User: The target is a DUF5655 domain-containing protein from Actinomycetes, possibly just one domain of it, and the binder is a nanobody.

Target sequence: MAQQRPASAESTPEQVFSNSPERLRIYEAVGRALSGAVPATVHTTISQVAFRNRRGFAYVWNPRRHLKTDVPAVLSIVLPRRLESSRFKEIVHPSPGVWMHHLELRTVEDIDDEVAGWLEEAFAAAG

Starting nanobody: QVQLVESGGGLVQAGGSLRLSCAASGRIFSDLAMGWFRQAPGKEREFVAAILLSDGNTYYADSVKGRFTISRDNAKNTVYLQMNSLKPEDTAVYYCAAFILFLDDGLLVIPILYWGQGTQVTVSS

The two are predicted to dock like this:
Amino acid sequence: MAQQRPASAESTPEQVFSNSPERLRIYEAVGRALSGAVPATVHTTISQVAFRNRRGFAYVWNPRRHLKTDVPAVLSIVLPRRLESSRFKEIVHPSPGVWMHHLELRTVEDIDDEVAGWLEEAFAAAG
Amino acid sequence: QVQLVESGGGLVQAGGSLRLSCAASGRIFSDLAMGWFRQAPGKEREFVAAILLSDGNTYYADSVKGRFTISRDNAKNTVYLQMNSLKPEDTAVYYCAAFILFLDDGLLVIPILYWGQGTQVTVSS
Repeated sequence: MAQQRPASAESTPEQVFSNSPERLRIYEAVGRALSGAVPATVHTTISQVAFRNRRGFAYVWNPRRHLKTDVPAVLSIVLPRRLESSRFKEIVHPSPGVWMHHLELRTVEDIDDEVAGWLEEAFAAAG
Repeated sequence: QVQLVESGGGLVQAGGSLRLSCAASGRIFSDLAMGWFRQAPGKEREFVAAILLSDGNTYYADSVKGRFTISRDNAKNTVYLQMNSLKPEDTAVYYCAAFILFLDDGLLVIPILYWGQGTQVTVSS
């Protein structure tokens, strides 16, 4: 007797970003910046898309699901050090060796060489 | 929009207890966590405790494990921090927060969505 479990519904980036072409273009630009530089893997939950080395190091999420805001997407970058940049909306230190940097993304152009460099450093630190 | 309102702070002698409350106004999605951070003078704000709203799982900083308990009242959208065996080192402003909790290889990754205004806890020797 074999009882099949029903196929699980997996979260998708389309669901995280409410099928918004604007938000998805920004999310996809983060993916392109990473895939050209580092072999990150992707894990999607109901609330965010996680980019991973051995550990997760970058997360893209939809702030409109939680806040009344016009910001299309947020990129959260995990590093073992505090970055010095005014671009971050907020920097949080939830535990020793973990610094979360929240970058509001309004257009694909916000994902520039500086952001790509941060993502490469975060990927390396997450190995 | 969500507003977080803390209450229950005050002055207490070492070894004593306090219970902090955090009431959330507005809609809080079930995929969020609520919890507490604290900031002592001249120090960075540090994590204290969190509870996931979806399943009630709890997380604590090592410095408070066994002494502090976080809990929630599902009906009231309210989170509590029971603080027992208080030490002078627990003196700080305590902030309620609502945030997304990323559980990845045991590491807590916390983007903060909302902060409360804080409530003072002072533990005298």

What is the site like?

Model: The target offers strands bearing Y59, W61, M100 and H102, a helical stretch with R65 and H66 followed by L67, and a basic patch of R52, R54 and R55. The nanobody meets it mainly through CDR3, and numbering runs sequentially along each chain. All structures and binding effects here come from computation, not experiment.

User: In the binder, F29 of CDR1 rests against target R65 and H66, and P111 of CDR3 against target W61 and H102. What does F29S+P111G do?

Model: The pair is expected to help, and it becomes the working design. S29 has no lasting contact and G111 only grazes the proline's partners. Binder F102, L107 and I110 gain packing on target T45, M100 and V92 respectively, while binder D104 loses a hydrogen bond. Glycine may let CDR3 settle differently, but neither edit can be credited alone.

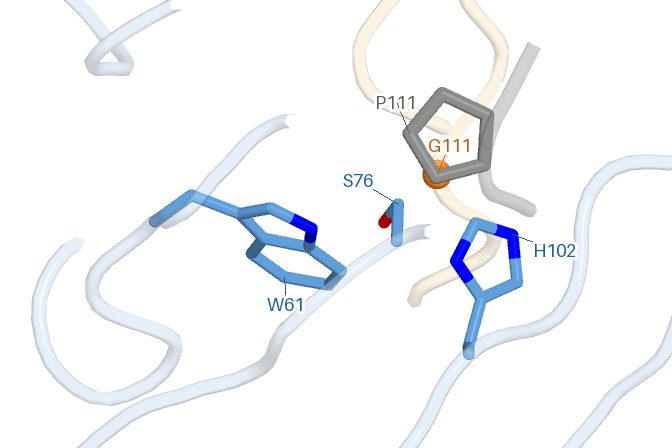
P111G beside target W61, S76 and H102, with the old side chain in gray, the new one in orange and target residues in blue. Only one of the repeated predictions is pictured each time, with dashes for its possible hydrogen bonds; a bond that most other predictions lack is treated as absent in the text.

User: Binder D31 now just brushes target R65 and H66, while binder L113 sits against target W61, H66 and L67. What about D31S+L113D?

Model: This is expected to hurt badly, so the working design stands. No reliable binding pose emerges. Putting a charge against a largely nonpolar patch could be the cause, though the loss of D31 may also contribute.

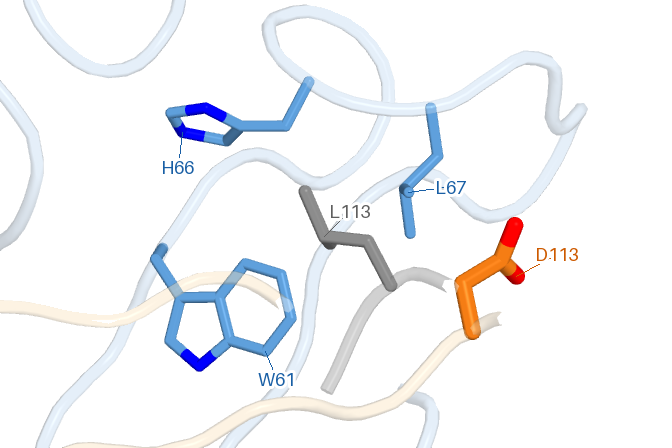
L113D with target W61, H66 and L67.

User: Binder S29 has no steady partner. How does S29D fare?

Model: It is expected to help, and joins the working design. D29 hydrogen-bonds to target H66 and packs against it. Aspartate probably gives this position a hold that serine lacks, and its charge may suit the nearby target R65.

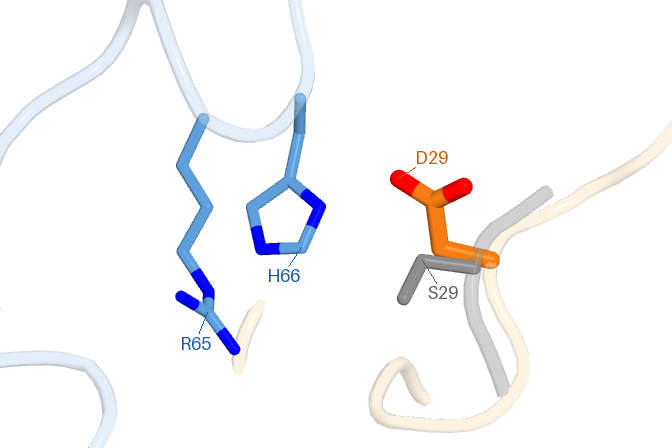
S29D with target R65 and H66.

User: What if binder L113, lying on target W61, H66 and L67, is enlarged by L113F?

Model: The edit is expected to hurt a great deal and is dropped. F113 keeps W61 and L67 but loses H66. Binder D29 also loses its hydrogen bond to H66, and binder D31 its salt bridge to target R65. The rigid ring may fit poorly and disturb the neighboring CDR1 contacts.

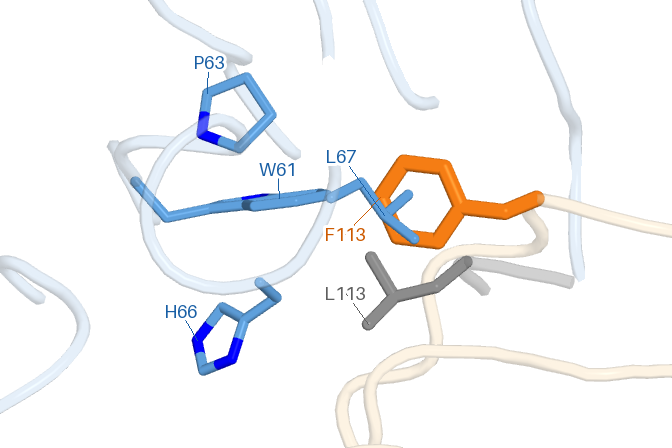
L113F with target W61, P63, H66 and L67.

User: Binder G106 makes only glancing contact with target R55. What follows from G106S?

Model: It is expected to hurt, so glycine stays. S106 finds no stable partner, and binder F102 gains packing on target Q48. The contacts don't explain the setback; perhaps the loop needs a backbone shape that glycine adopts more easily.

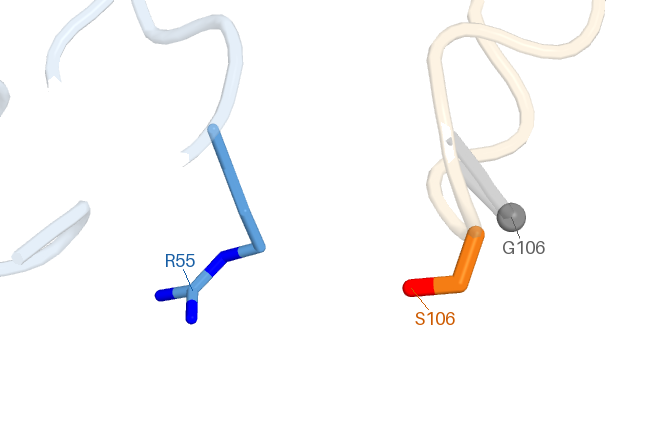
G106S with target R55.

User: Binder F102 leans on target T45. What is the prediction for F102L?

Model: This edit is expected to help and is carried forward. L102 packs on target Y59 instead. Binder D104 regains a hydrogen bond to the backbone of target G56, and binder D105 forms a salt bridge with target R54 and packs on R55. Some packing on target H66 and Y59 is lost elsewhere. The smaller side chain may let the loop's two aspartates sit better against the basic patch.

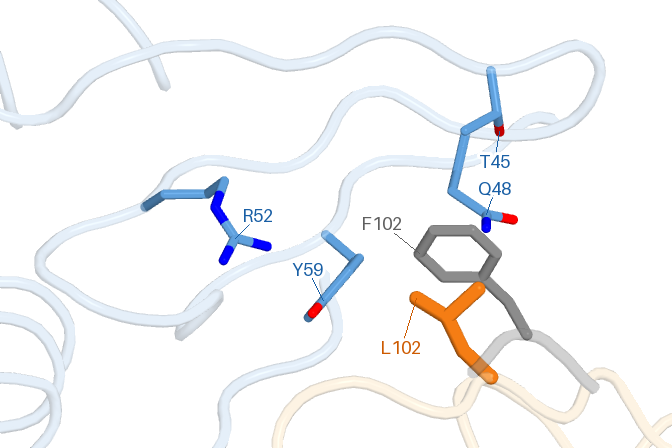
F102L with target T45, Q48, R52 and Y59.

User: The working design now carries D29, L102 and G111. Its L113 still touches target W61, H66 and L67. And L113A?

Model: That is expected to hurt severely, and leucine is retained. A113 reaches only L67, and the salt bridge from binder D31 to target R65 is among the other losses. Alanine seems too short to span the patch. Together with the phenylalanine result, this suggests a need for leucine's size and shape.

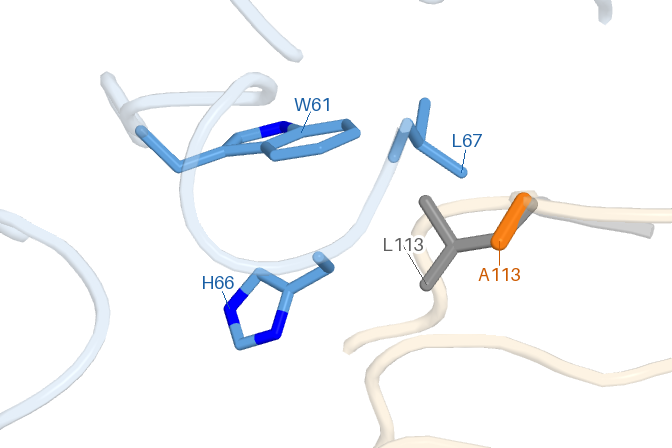
L113A with target W61, H66 and L67.

User: Binder I110 packs against target Y59 and W61, and its backbone hydrogen-bonds to target W61, S76 and H102. What happens with I110Y?

Model: Tyrosine is expected to hurt heavily and is not kept. The binder shifts on the target, and Y110 retains only the backbone bond to H102. Binder D105 also loses its hold on target R54 and R55. The ring is probably too bulky for a place where the backbone lies so close to the target.

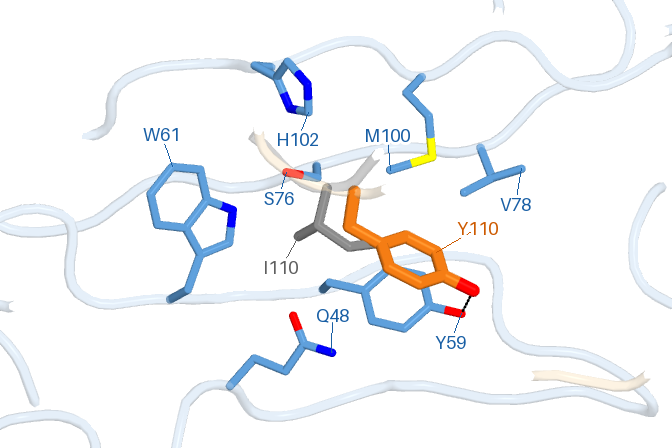
I110Y with target Q48, Y59, W61, S76, V78, M100 and H102.

User: Binder Y114 hydrogen-bonds to the backbone of target H66 and rests on target L67. How does Y114L compare?

Model: It is expected to hurt by a wide margin, so tyrosine remains. L114 still packs on L67, but its side chain cannot form a hydrogen bond. Binder D104 and D105 lose their links to target G56 and R54, despite some new packing elsewhere. The tyrosine's bond likely helps to position CDR3.

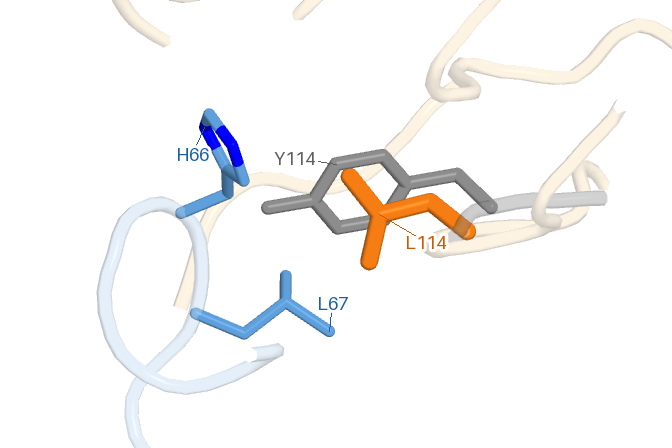
Y114L with target H66 and L67.

User: In the working design, binder D31 forms a salt bridge with target R65. What does D31L bring?

Model: It is expected to hurt sharply and is set aside. L31 makes no consistent contact, and the links to target G56, R54 and R55 go too. The likely reason is that leucine removes the arginine's charge partner without supplying packing of its own.

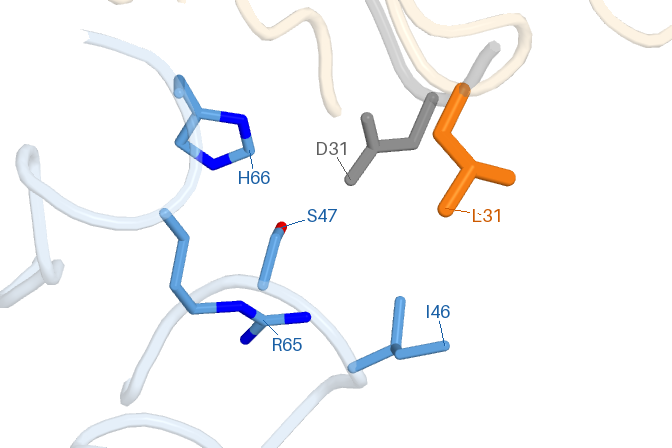
D31L with target I46, S47, R65 and H66.

User: Back at binder I110, with its packing on target Y59 and W61 and its backbone bonds, what about I110F?

Model: Phenylalanine is expected to hurt greatly, leaving the working design as it is. F110 packs on target P94 instead and keeps only the backbone bond to target H102, while binder V109 loses its own bond to that residue. Since both rings fare poorly, bulk is a likelier problem than tyrosine's hydroxyl.

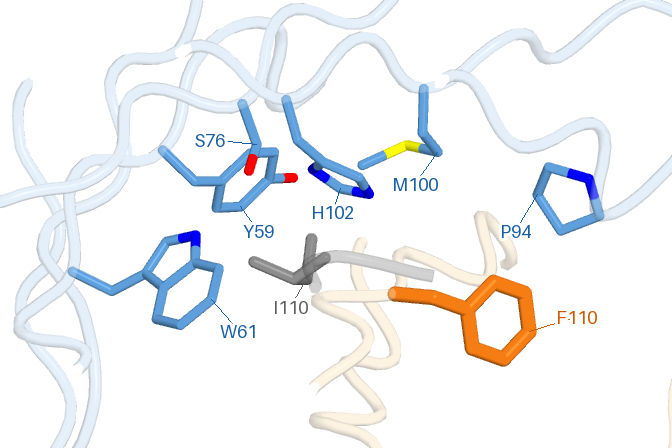
I110F with target Y59, W61, S76, P94, M100 and H102.

User: Binder D104 has a salt bridge to target R52 and hydrogen bonds to target Y59 and the G56 backbone. Binder L113 covers target W61, H66 and L67. What comes of D104H+L113N?

Model: Together they are expected to hurt badly, and neither is adopted. The prediction yields no dependable pose. Histidine removes the negative charge facing R52, and asparagine puts a polar group on a nonpolar patch. Either could be responsible, and this design cannot separate them.

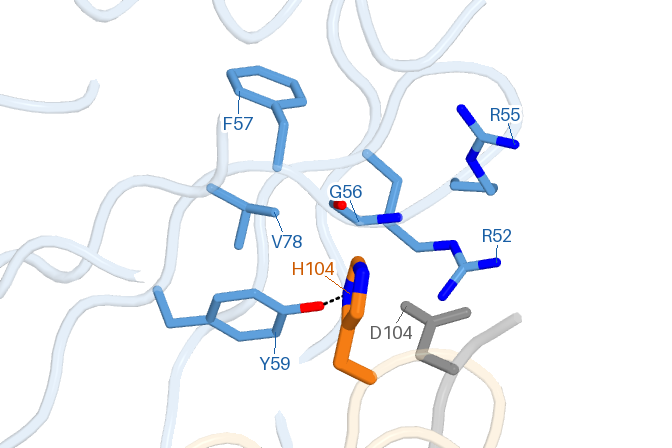
D104H with target R52, R55, G56, F57, Y59 and V78.

User: Binder D29 hydrogen-bonds to target H66. How does D29Y turn out?

Model: It is expected to make little difference, and the working design keeps aspartate. Y29 packs on target R65 and H66, while binder I110 loses packing on target W61. The ring's contacts appear to compensate for the hydrogen bond, so reaching this helix may matter more than carrying a charge.

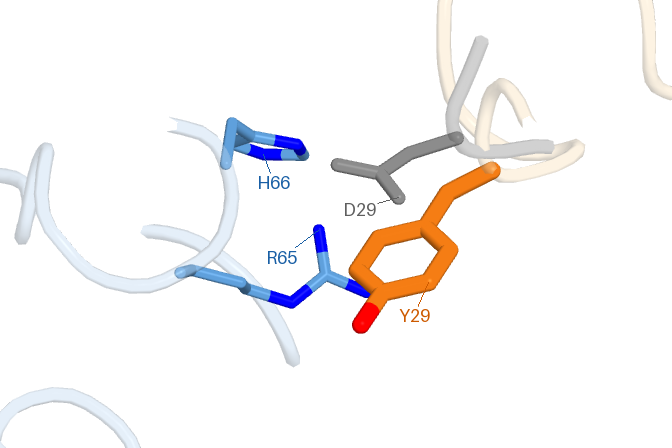
D29Y with target R65 and H66.

User: Binder L108 nestles against target Y59, V78 and M100. What is the effect of L108W?

Model: Tryptophan is expected to hurt a lot, so leucine stays. W108 only skims target P94 and M100. Binder V109 loses its backbone bond to target H102, and binder I110 its packing on target Y59. The large ring probably cannot fit where leucine sits and displaces the adjoining residues.

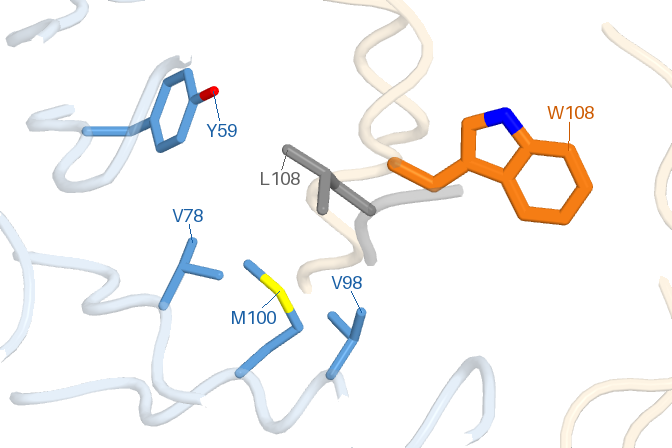
L108W with target Y59, V78, V98 and M100.

User: And I110V, given that the binder's isoleucine touches target Y59 and W61 and makes backbone bonds to W61, S76 and H102?

Model: It is expected to leave things about level, and isoleucine is retained. V110 gives up packing on W61 but preserves the Y59 contact and the backbone bonds to all three partners. A compact branched side chain seems sufficient to hold the backbone in place.

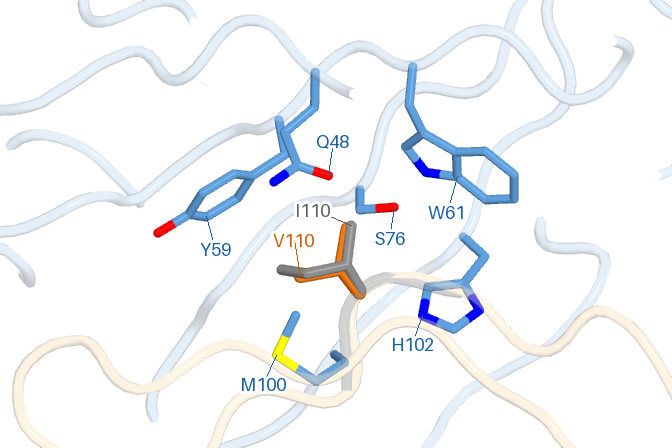
I110V with target Q48, Y59, W61, S76, M100 and H102.

User: Which design is best overall?

Model: The working design, F29D+F102L+P111G relative to the start. It is predicted to bind far better than the starting nanobody, with a confidently modelled interface.

Final sequence: QVQLVESGGGLVQAGGSLRLSCAASGRIDSDLAMGWFRQAPGKEREFVAAILLSDGNTYYADSVKGRFTISRDNAKNTVYLQMNSLKPEDTAVYYCAAFILLLDDGLLVIGILYWGQGTQVTVSS

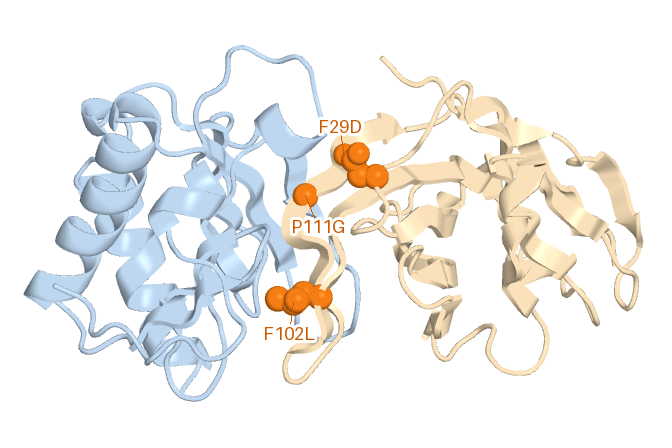
The whole final complex, with the target in pale blue, the binder in pale orange and side chains that differ from the start as orange spheres.

User: What does this target want from a binder?

Model: The predictions favor compact nonpolar side chains in CDR3. That means leucine at binder positions 102 and 108 against target Y59, isoleucine or valine at 110 with its backbone bonds intact, and leucine at 113 across target W61, H66 and L67.

Around that core, they favor binder D31 paired with target R65, Y114 bonded to the backbone of target H66, and aspartate or tyrosine at 29 reaching H66. Binder D104 and D105 complement target R52 and R54, though neither is tested alone. Glycine is preferred to serine at 106, and G111 is supported only as part of a pair.

The predictions argue against aromatic rings at binder positions 108, 110 and 113, shrinking 113 to alanine, and replacing the polar contacts at 31 or 114 with leucine.